# Fitting an antibody Fv to a Streptomyces acyl carrier protein

How do you grip a surface made largely of glutamates and glutamines? That is the problem at this site on an acyl carrier protein from an unclassified Streptomyces, where a polar helical stretch runs into an acidic loop. Such side chains are comfortable in water, so a binder has to repay the cost of burying them.

Target: MNSENALEAITQVIRQLSEEQDQPIDHDTRLNEDLGLDSLSQIEVITSVEKLLSLTVPDDQVAKIRTVGDIVTVVLALSR

Starting Fv: VH: EVQLQESGPSLVKPSQTLSLTCSVTGDSVTKTSVSWIRKFPGNKLEYMGYINRNGKPYYHPSLKSRISITRDTSKNQHYLQLSSVTTEDTATYYCANLRRGYWGEGTLVTVSA VL: DIVLTQSPATLSVTPGDSVSLSCRASQSVYELLHWYQQKSHESPRLLIKYASTLQSGIPSRFSGSGSGTDFTLSINSVETEDFGMYFCQQSGSFPRTFGGGTKLEIK

Predicted complex (target, then binder):
């Protein structure tokens, strides 16, 4: 799993869960401020990424996620 | 359930600004994401842009120099402005909530001298 | 922009026939492909979301399949109210794009 593939997978999840969030998405895109995702929706994104990639993100790492790039970083670390 | 209705002039002269209003009614949603789509003669559909629920607009790159999408949450209205129009901008214009699949009735705007 | 190519451009059928409409994307849109019906003088009507999810109030004779770049809308036993235009639309990449449409018409 590389950074590009991780970003594509995460972006697919975001767009599937919220069609309202169809703006350009990159590593610096903030989940709340840019995509308008509240805490519940952010958990849903992370849960769907876990399902898509067959991963389990520890709860303490979930709490630190703020940007799409944060999810990419966690996913890459867990897929090694 | 959300209902959308476009309104505005049906005839606009070249070089003028096309201005349309989308009125949103139904279930009370004070912040609604609205997209603008147009259908050209010949059945081609073009996504023009949208405004997210936080009021930030995003535009199709080919239109970004001429388009403005804004809203007034107190009136539940969204606005499309397209400047410097030509006859190529003649189309039926729709506002929609694409996530929910709700579309307005559409309004034909003809650009003609 | 992701280009969506619909084929055929026109399908002429008799009521009772079963048909399949194709939509091909220029790059993967995963399952983020949606189908609309538009009859003359009407707004587009969402039939299928996310490649295969039938929307509430849409007859079960409609179904969708596919993922990635190749998608199909199927109508089992076409009825007279089904004639009109069908569009695919992707939401996998900004900006959203639409296919050129398939016209379903009576033979």
């Amino acid at each position: 799993m590389n950074s590009e593939n991780a970003l594509e997978a995460i972006t697919q999840v975001i767009r599937q869960l919220s069609e309202e969030q169809d703006q350009p998405i990159d590593h610096d895109t903030r989940l709340n401020e840019d995509l308008g995702l509240d805490s519940l929706s952010q958990i849903e994104v992370i849960t769907s990424v876990e399902k898509l990639l067959s991963l389990t993100v520890p709860d303490d790492q979930v709490a630190k996620i703020r940007t799409v790039g944060d999810i990419v970083t966690v996913v890459l670390a867990l897929s090694r | 359930e959300v209902q959308l209705q476009e309104s505005g002039p049906s005839l606009v002269k070249p070089s003028q600004t096309l201005s349309l209003t989308c009125s949103v009614t139904g279930d009370s949603v004070t912040k609604t994401s609205v997209s603008w789509i147009r259908k050209f003669p010949g059945n081609k559909l073009e996504y023009m842009g949208y405004i997210n629920r936080n009021g930030k607009p995003y535009y199709h790159p080919s239109l970004k120099s001429r388009i403005s999408i804004t809203r007034d949450t107190s009136k539940n209205q969204h606005y499309l402005q397209l400047s410097s129009v030509t006859t190529e901008d003649t189309a039926t214009y729709y506002c929609a909530n694409l996530r929910r699949g709700y579309w307005g009735e559409g309004t034909l705007v003809t650009v003609s001298a | 922009d992701i280009v969506l190519t619909q084929s055929p451009a026109t399908l002429s059928v008799t009521p009772g026939d079963s048909v399949s409409l194709s939509c091909r994307a220029s790059q993967s849109v995963y399952e983020l492909l949606h189908w609309y019906q538009q009859k003359s003088h009407e707004s587009p009507r969402l039939l299928i979301k996310y490649a295969s999810t039938l929307q509430s109030g849409i007859p079960s004779r409609f179904s969708g399949s596919g993922s990635g770049t190749d998608f199909t809308l199927s109508i089992n036993s076409v009825e007279t109210e089904d004639f009109g235009m069908y569009f695919c639309q992707q939401s996998g990449s900004f900006p959203r794009t639409f296919g050129g449409g398939t016209k379903l018409e009576i033979k």

The site spans target E8 to Q16 on the helix and E19 to P24 in the loop. Numbering is sequential along each chain, and I label antibody residues heavy or light. All structures and binding changes here are computed, not measured.

## Light Y50T + G92D

Light Y50, in CDR-L2, rests on target Q16 and hydrogen-bonds to its backbone. Light G92, in CDR-L3, makes a backbone hydrogen bond to target R15. Taken together, the mutations appear to disfavor binding in the model, so the starting design stays.

The mutant has no reliable docked structure. An extra carboxylate may be unwelcome near this acidic surface, but I can't separate that from losing the ring.

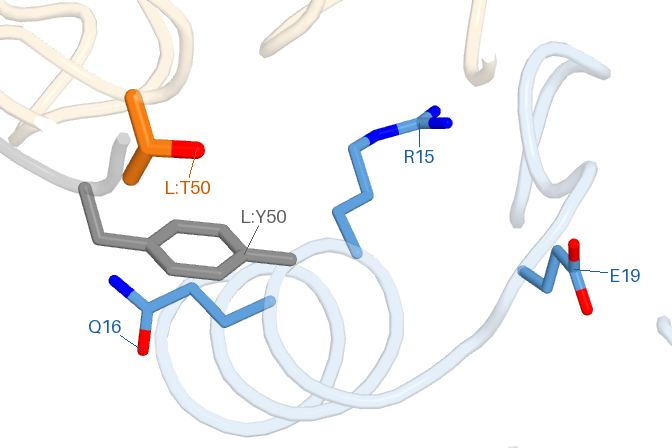
Light Y50T near target R15, Q16 and E19, with the old side chain gray, the new one orange and target residues blue. Here and below, any dashes link polar atoms that lie close in one sampled model; the discussion ignores those that don't recur across predictions.

## Light G92L

Light G92 reaches target R15 through its backbone alone. Here's what leucine does to this binder: it raises predicted affinity, making this the best design so far.

Light L92 keeps that bond and lies against target Q12, while light S91 adds a backbone bond to target R15. Covering the helix with a nonpolar side chain probably outweighs the losses: heavy S33 and Y50 no longer rest on target E20, and light Y30 loses its hydrogen bond to target E8.

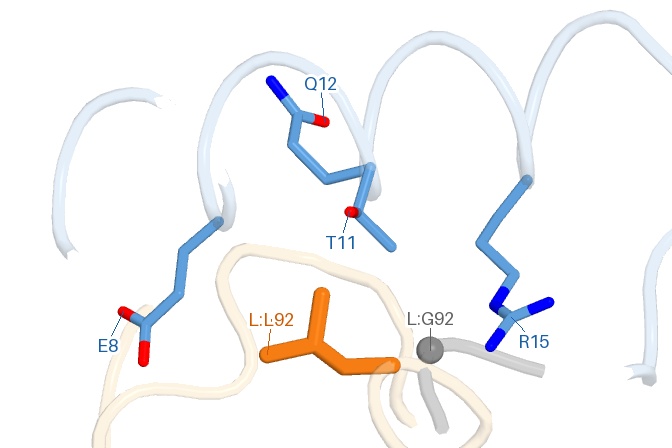
Light G92L with target E8, T11, Q12 and R15.

## Heavy Y50N + Y58L

Both tyrosines are in CDR-H2. Heavy Y50 bonds to the target E20 backbone and lies against D22 and Q23, while heavy Y58 bonds to target Q23 and covers Q23 and P24. Predicted binding by this mutant trails far behind the best design so far.

The model cannot place it with confidence. Neither replacement offers both a flat face and a hydrogen-bonding tip, though either could be responsible.

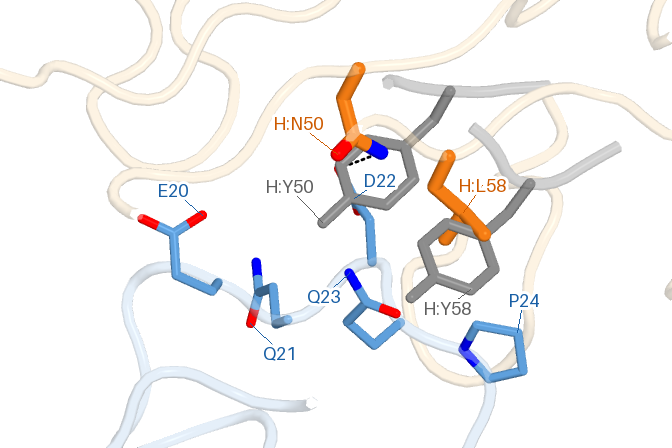
Heavy Y50N + Y58L with target E20 through P24.

## Light F94L

Light F94, in CDR-L3, sits against target Q23 and P24. With leucine there, predicted affinity drops sharply relative to the best design so far.

No dependable binding geometry emerges. Aromatic rings stack well on proline, so I suspect that hydrophobicity alone is not enough here.

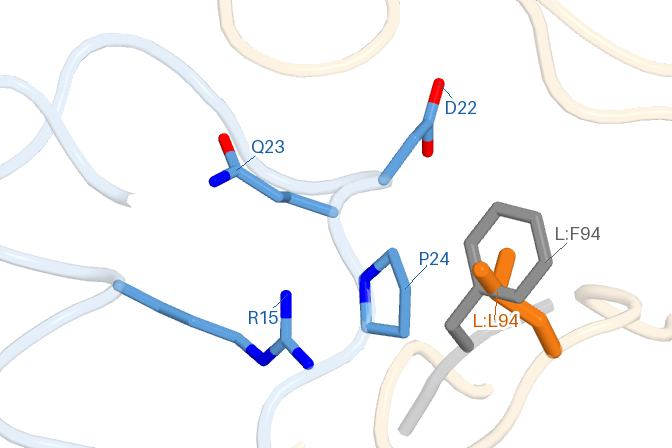
Light F94L with target R15, D22, Q23 and P24.

## Heavy R53W + light L32V

Heavy R53, in CDR-H2, leans on target E20, and light L32, in CDR-L1, spans target Q12, R15 and Q16. Relative to the best design so far, the pair seems to disfavor complex formation in the model.

Heavy W53 touches target G36 instead, and the shorter light V32 no longer reaches target Q16. Either the reduced reach or the loss of a positive charge beside the acidic loop could explain it.

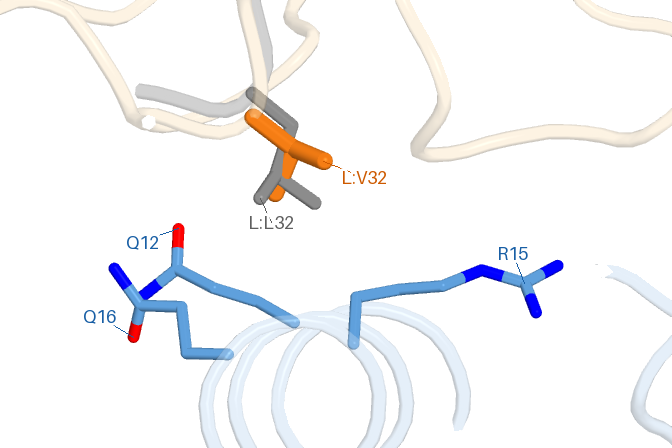
Light L32V with target Q12, R15 and Q16.

## Light L92P

Light L92 covers target Q12 and bonds to R15 through its backbone. The way I see it, proline is a large predicted loss for binding.

The mutant's placement is uncertain. Proline restricts the backbone and removes its NH, which may distort the stretch of CDR-L3 that holds target R15.

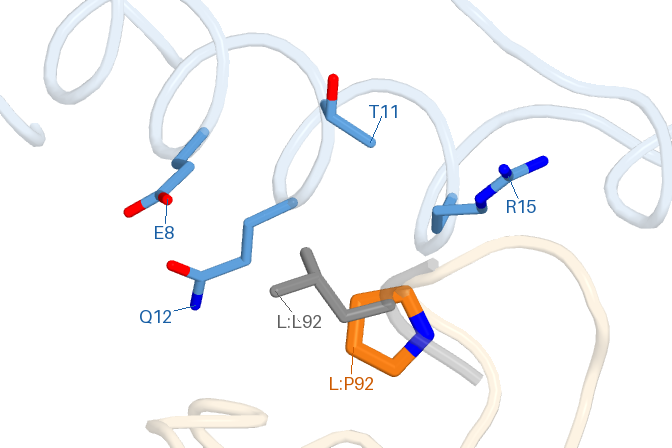
Light L92P with target E8, T11, Q12 and R15.

## Heavy L98R + light L92S

Heavy L98, in CDR-H3, only grazes target D22, while light L92 meets target Q12 and R15. Together, these mutations appear to strongly disfavor binding in the prediction.

There is no trustworthy complex to inspect. Serine gives up leucine's nonpolar surface, and arginine may not fit at heavy 98, but their effects are confounded.

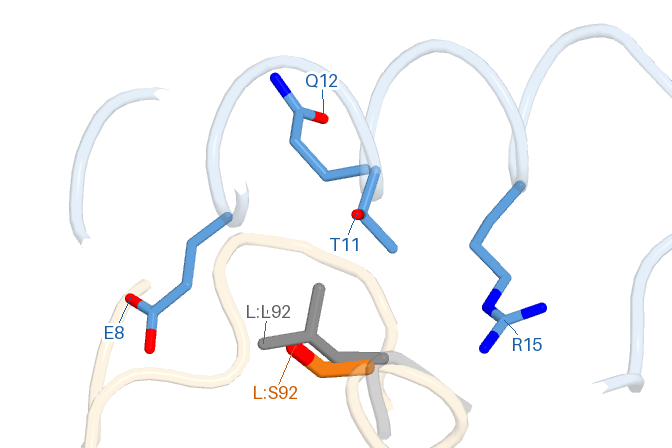
Light L92S, laid onto the earlier design's pose, with target E8, T11, Q12 and R15.

## Light F94R

Light F94 again starts against target Q23 and P24. Here's what arginine does: it greatly lowers predicted affinity.

The model finds no convincing arrangement, even though a positive charge might seem suited to an acidic loop. As with leucine, the missing aromatic ring is the likeliest reason.

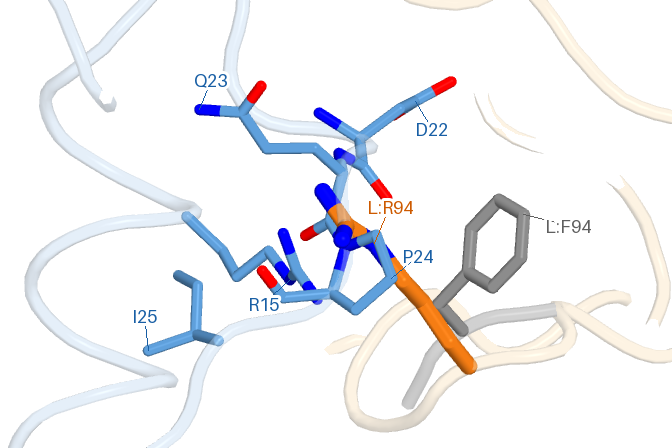
Light F94R, laid onto the earlier design's pose, with target R15, D22, Q23, P24 and I25.

## Heavy Y58T + light L32Q

Heavy Y58 holds target Q23 and P24, and light L32 lies across target Q12, R15 and Q16. Modelled binding by this mutant falls well short of the best design so far.

Its docking is unresolved. The mutations remove nonpolar cover from loop and helix at once, so I can't apportion the damage.

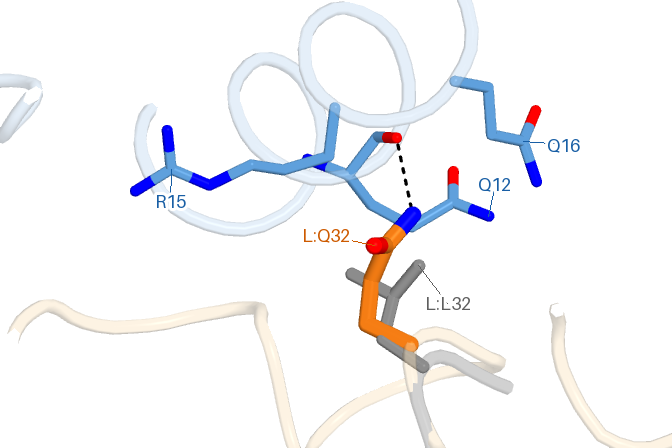
Light L32Q with target Q12, R15 and Q16.

## Heavy Y58D + R100E

Heavy Y58 contacts target Q23 and P24, while heavy R100, in CDR-H3, forms a salt bridge with target E19. With both mutated, computed affinity is much lower than for the best design so far.

No credible complex results. Adding carboxylates opposite an acidic loop should be repulsive, and the ring and salt bridge are gone too.

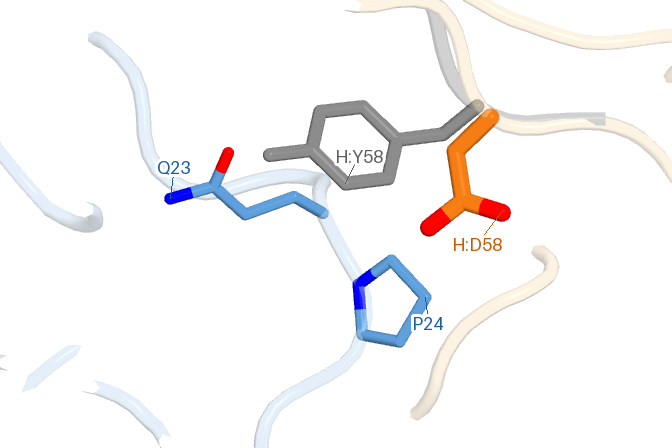
Heavy Y58D, laid onto the earlier design's pose, with target Q23 and P24.

## Heavy R99G + light Y30F

Heavy R99, in CDR-H3, bonds to the backbone of target Q16 and S18 and leans on E19. Light Y30, in CDR-L1, lies against target E8 and Q12. Relative to the best design so far, the pair seems to favor complex formation in the model, and both mutations carry forward.

Heavy G99 just brushes target E19, while light F30 adds contact with target A9. Heavy R100 gains a salt bridge to target E20, light Y50 bonds to target E19, and heavy Y50 reaches target Q21, although heavy R53 leaves target E20. Removing the arginine may let the loop settle, and the tyrosine had already lost its bond to target E8. Neither mutation can be credited alone.

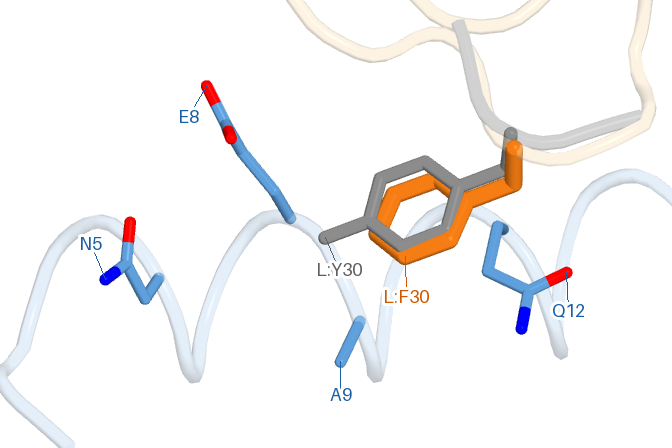
Light Y30F with target N5, E8, A9 and Q12.

## Light L32F

Light L32 sits across target Q12, R15 and Q16. As I read it, phenylalanine is a predicted loss for binding.

The ring touches the same residues, but light L92 loses target T11 and Q12, and light Q27 loses its bond to target E8. New contacts from heavy N54 to the target E33 backbone and from light F94 to target D22 apparently don't compensate. The bulkier side chain may push its neighbors off the helix.

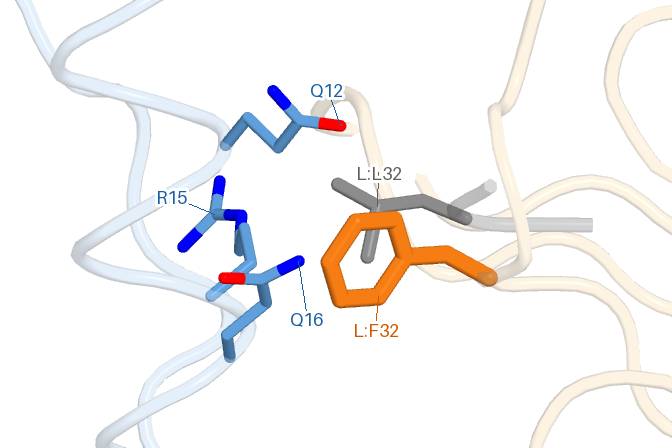
Light L32F with target Q12, R15 and Q16.

## Light L32Y + K49Y

Light L32 covers target Q12, R15 and Q16, and the framework residue light K49 forms a salt bridge with target E19. Taken together, the tyrosines appear to disfavor predicted binding severely.

The mutant cannot be docked reliably. Crowding at light 32 would fit the phenylalanine result, but the lost salt bridge could matter as much.

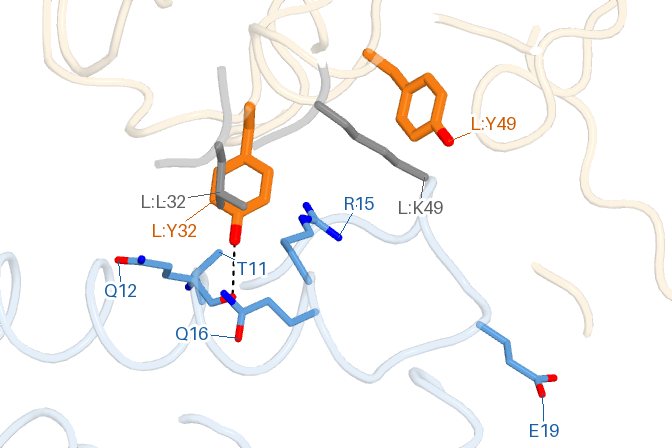
Light L32Y + K49Y with target T11, Q12, R15, Q16 and E19.

## Light Y50G

Light Y50 now rests on target E19 and hydrogen-bonds to it. Here's what glycine does: it leaves predicted affinity about unchanged, so the best design so far keeps its tyrosine.

Light G50 makes no consistent target contact. Heavy S35 gains a bond to target D22, and light Q27 loses its bond to target E8. The ring seems dispensable here, which hints that light G92D was the trouble in Y50T + G92D, though that mutant had a different background.

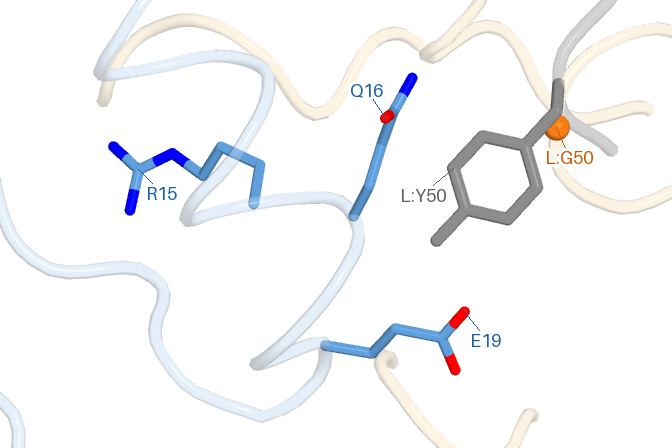
Light Y50G with target R15, Q16 and E19.

## Light L92K

Light L92 now covers target T11 and Q12, besides its backbone bond to R15. Predicted binding by the lysine mutant lags far behind the best design so far.

The backbone bond survives, but the side-chain packing goes. Light L32 loses target Q12, light Q27 loses target E8, and heavy Y50 loses target Q21. Meanwhile heavy Y47 meets target D22, and heavy N52 and N54 bond to the backbone of target D34 and E33. The Fv seems to tilt off the helix, perhaps because lysine is a poor cover beside the positive target R15.

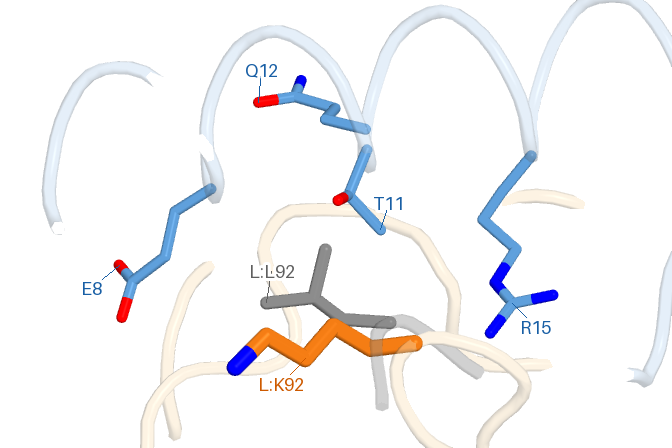
Light L92K with target E8, T11, Q12 and R15.

## Light S93K

Light S93, in CDR-L3, makes only glancing contact with target R15. With lysine there, predicted affinity increases relative to the best design so far, and the mutation is kept.

Light K93 lies along target E8 and forms a salt bridge with it. Unlike lysine at light 92, it finds an acidic partner while giving up little, which probably explains the gain.

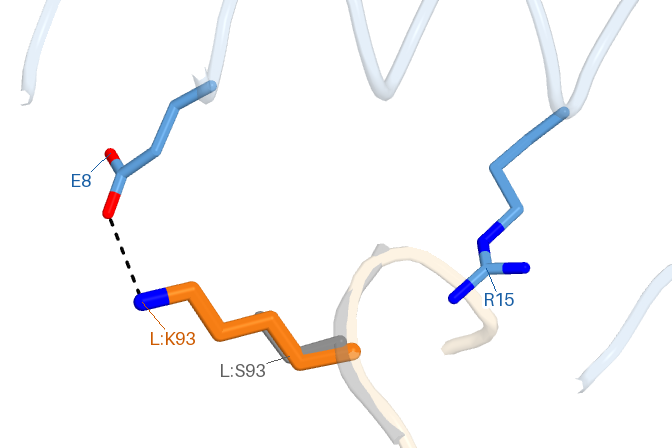
Light S93K with target E8 and R15.

## The resulting design

The best design overall combines heavy R99G with light Y30F + G92L + S93K. Its predicted binding is far better than the starting design's, and its interface is confidently modelled.

Final Fv: VH: EVQLQESGPSLVKPSQTLSLTCSVTGDSVTKTSVSWIRKFPGNKLEYMGYINRNGKPYYHPSLKSRISITRDTSKNQHYLQLSSVTTEDTATYYCANLGRGYWGEGTLVTVSA VL: DIVLTQSPATLSVTPGDSVSLSCRASQSVFELLHWYQQKSHESPRLLIKYASTLQSGIPSRFSGSGSGTDFTLSINSVETEDFGMYFCQQSLKFPRTFGGGTKLEIK

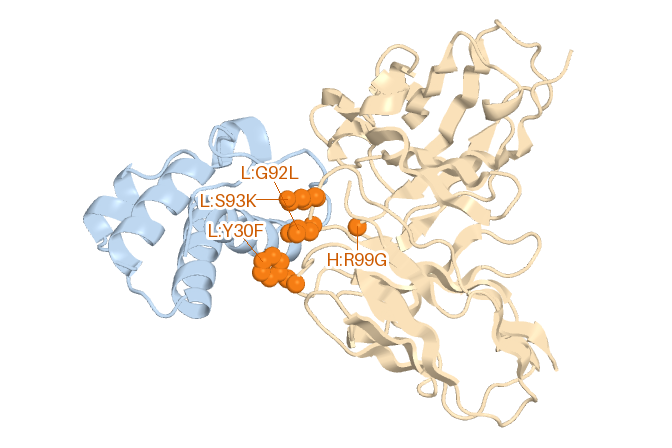
The whole final complex, with the target pale blue, the binder pale orange and side chains that differ from the start as orange spheres.

## What this target wants

On the helix, the predictions favor nonpolar cover of the right size: leucine at light 92 over target T11 and Q12, and leucine at light 32 across target Q12, R15 and Q16. The backbone of light 91 and 92 holds target R15. Phenylalanine at light 30 and glycine at heavy 99 are favored as a pair.

Around target D22 to P24, they favor aromatic rings. The evidence is clearest for light F94, since heavy Y50 and Y58 were only changed alongside other residues. Light Y50, by contrast, looks optional.

Positive charges suit positions with an acidic partner in reach. In the final model, light K93 pairs with target E8, light K49 with target E19, heavy R53 with target E20, and light R96 with target D22.

The predictions argue against proline or lysine at light 92, extra bulk at light 32, and giving up the ring at light 94. Added acidic residues also fared badly, though only in combinations.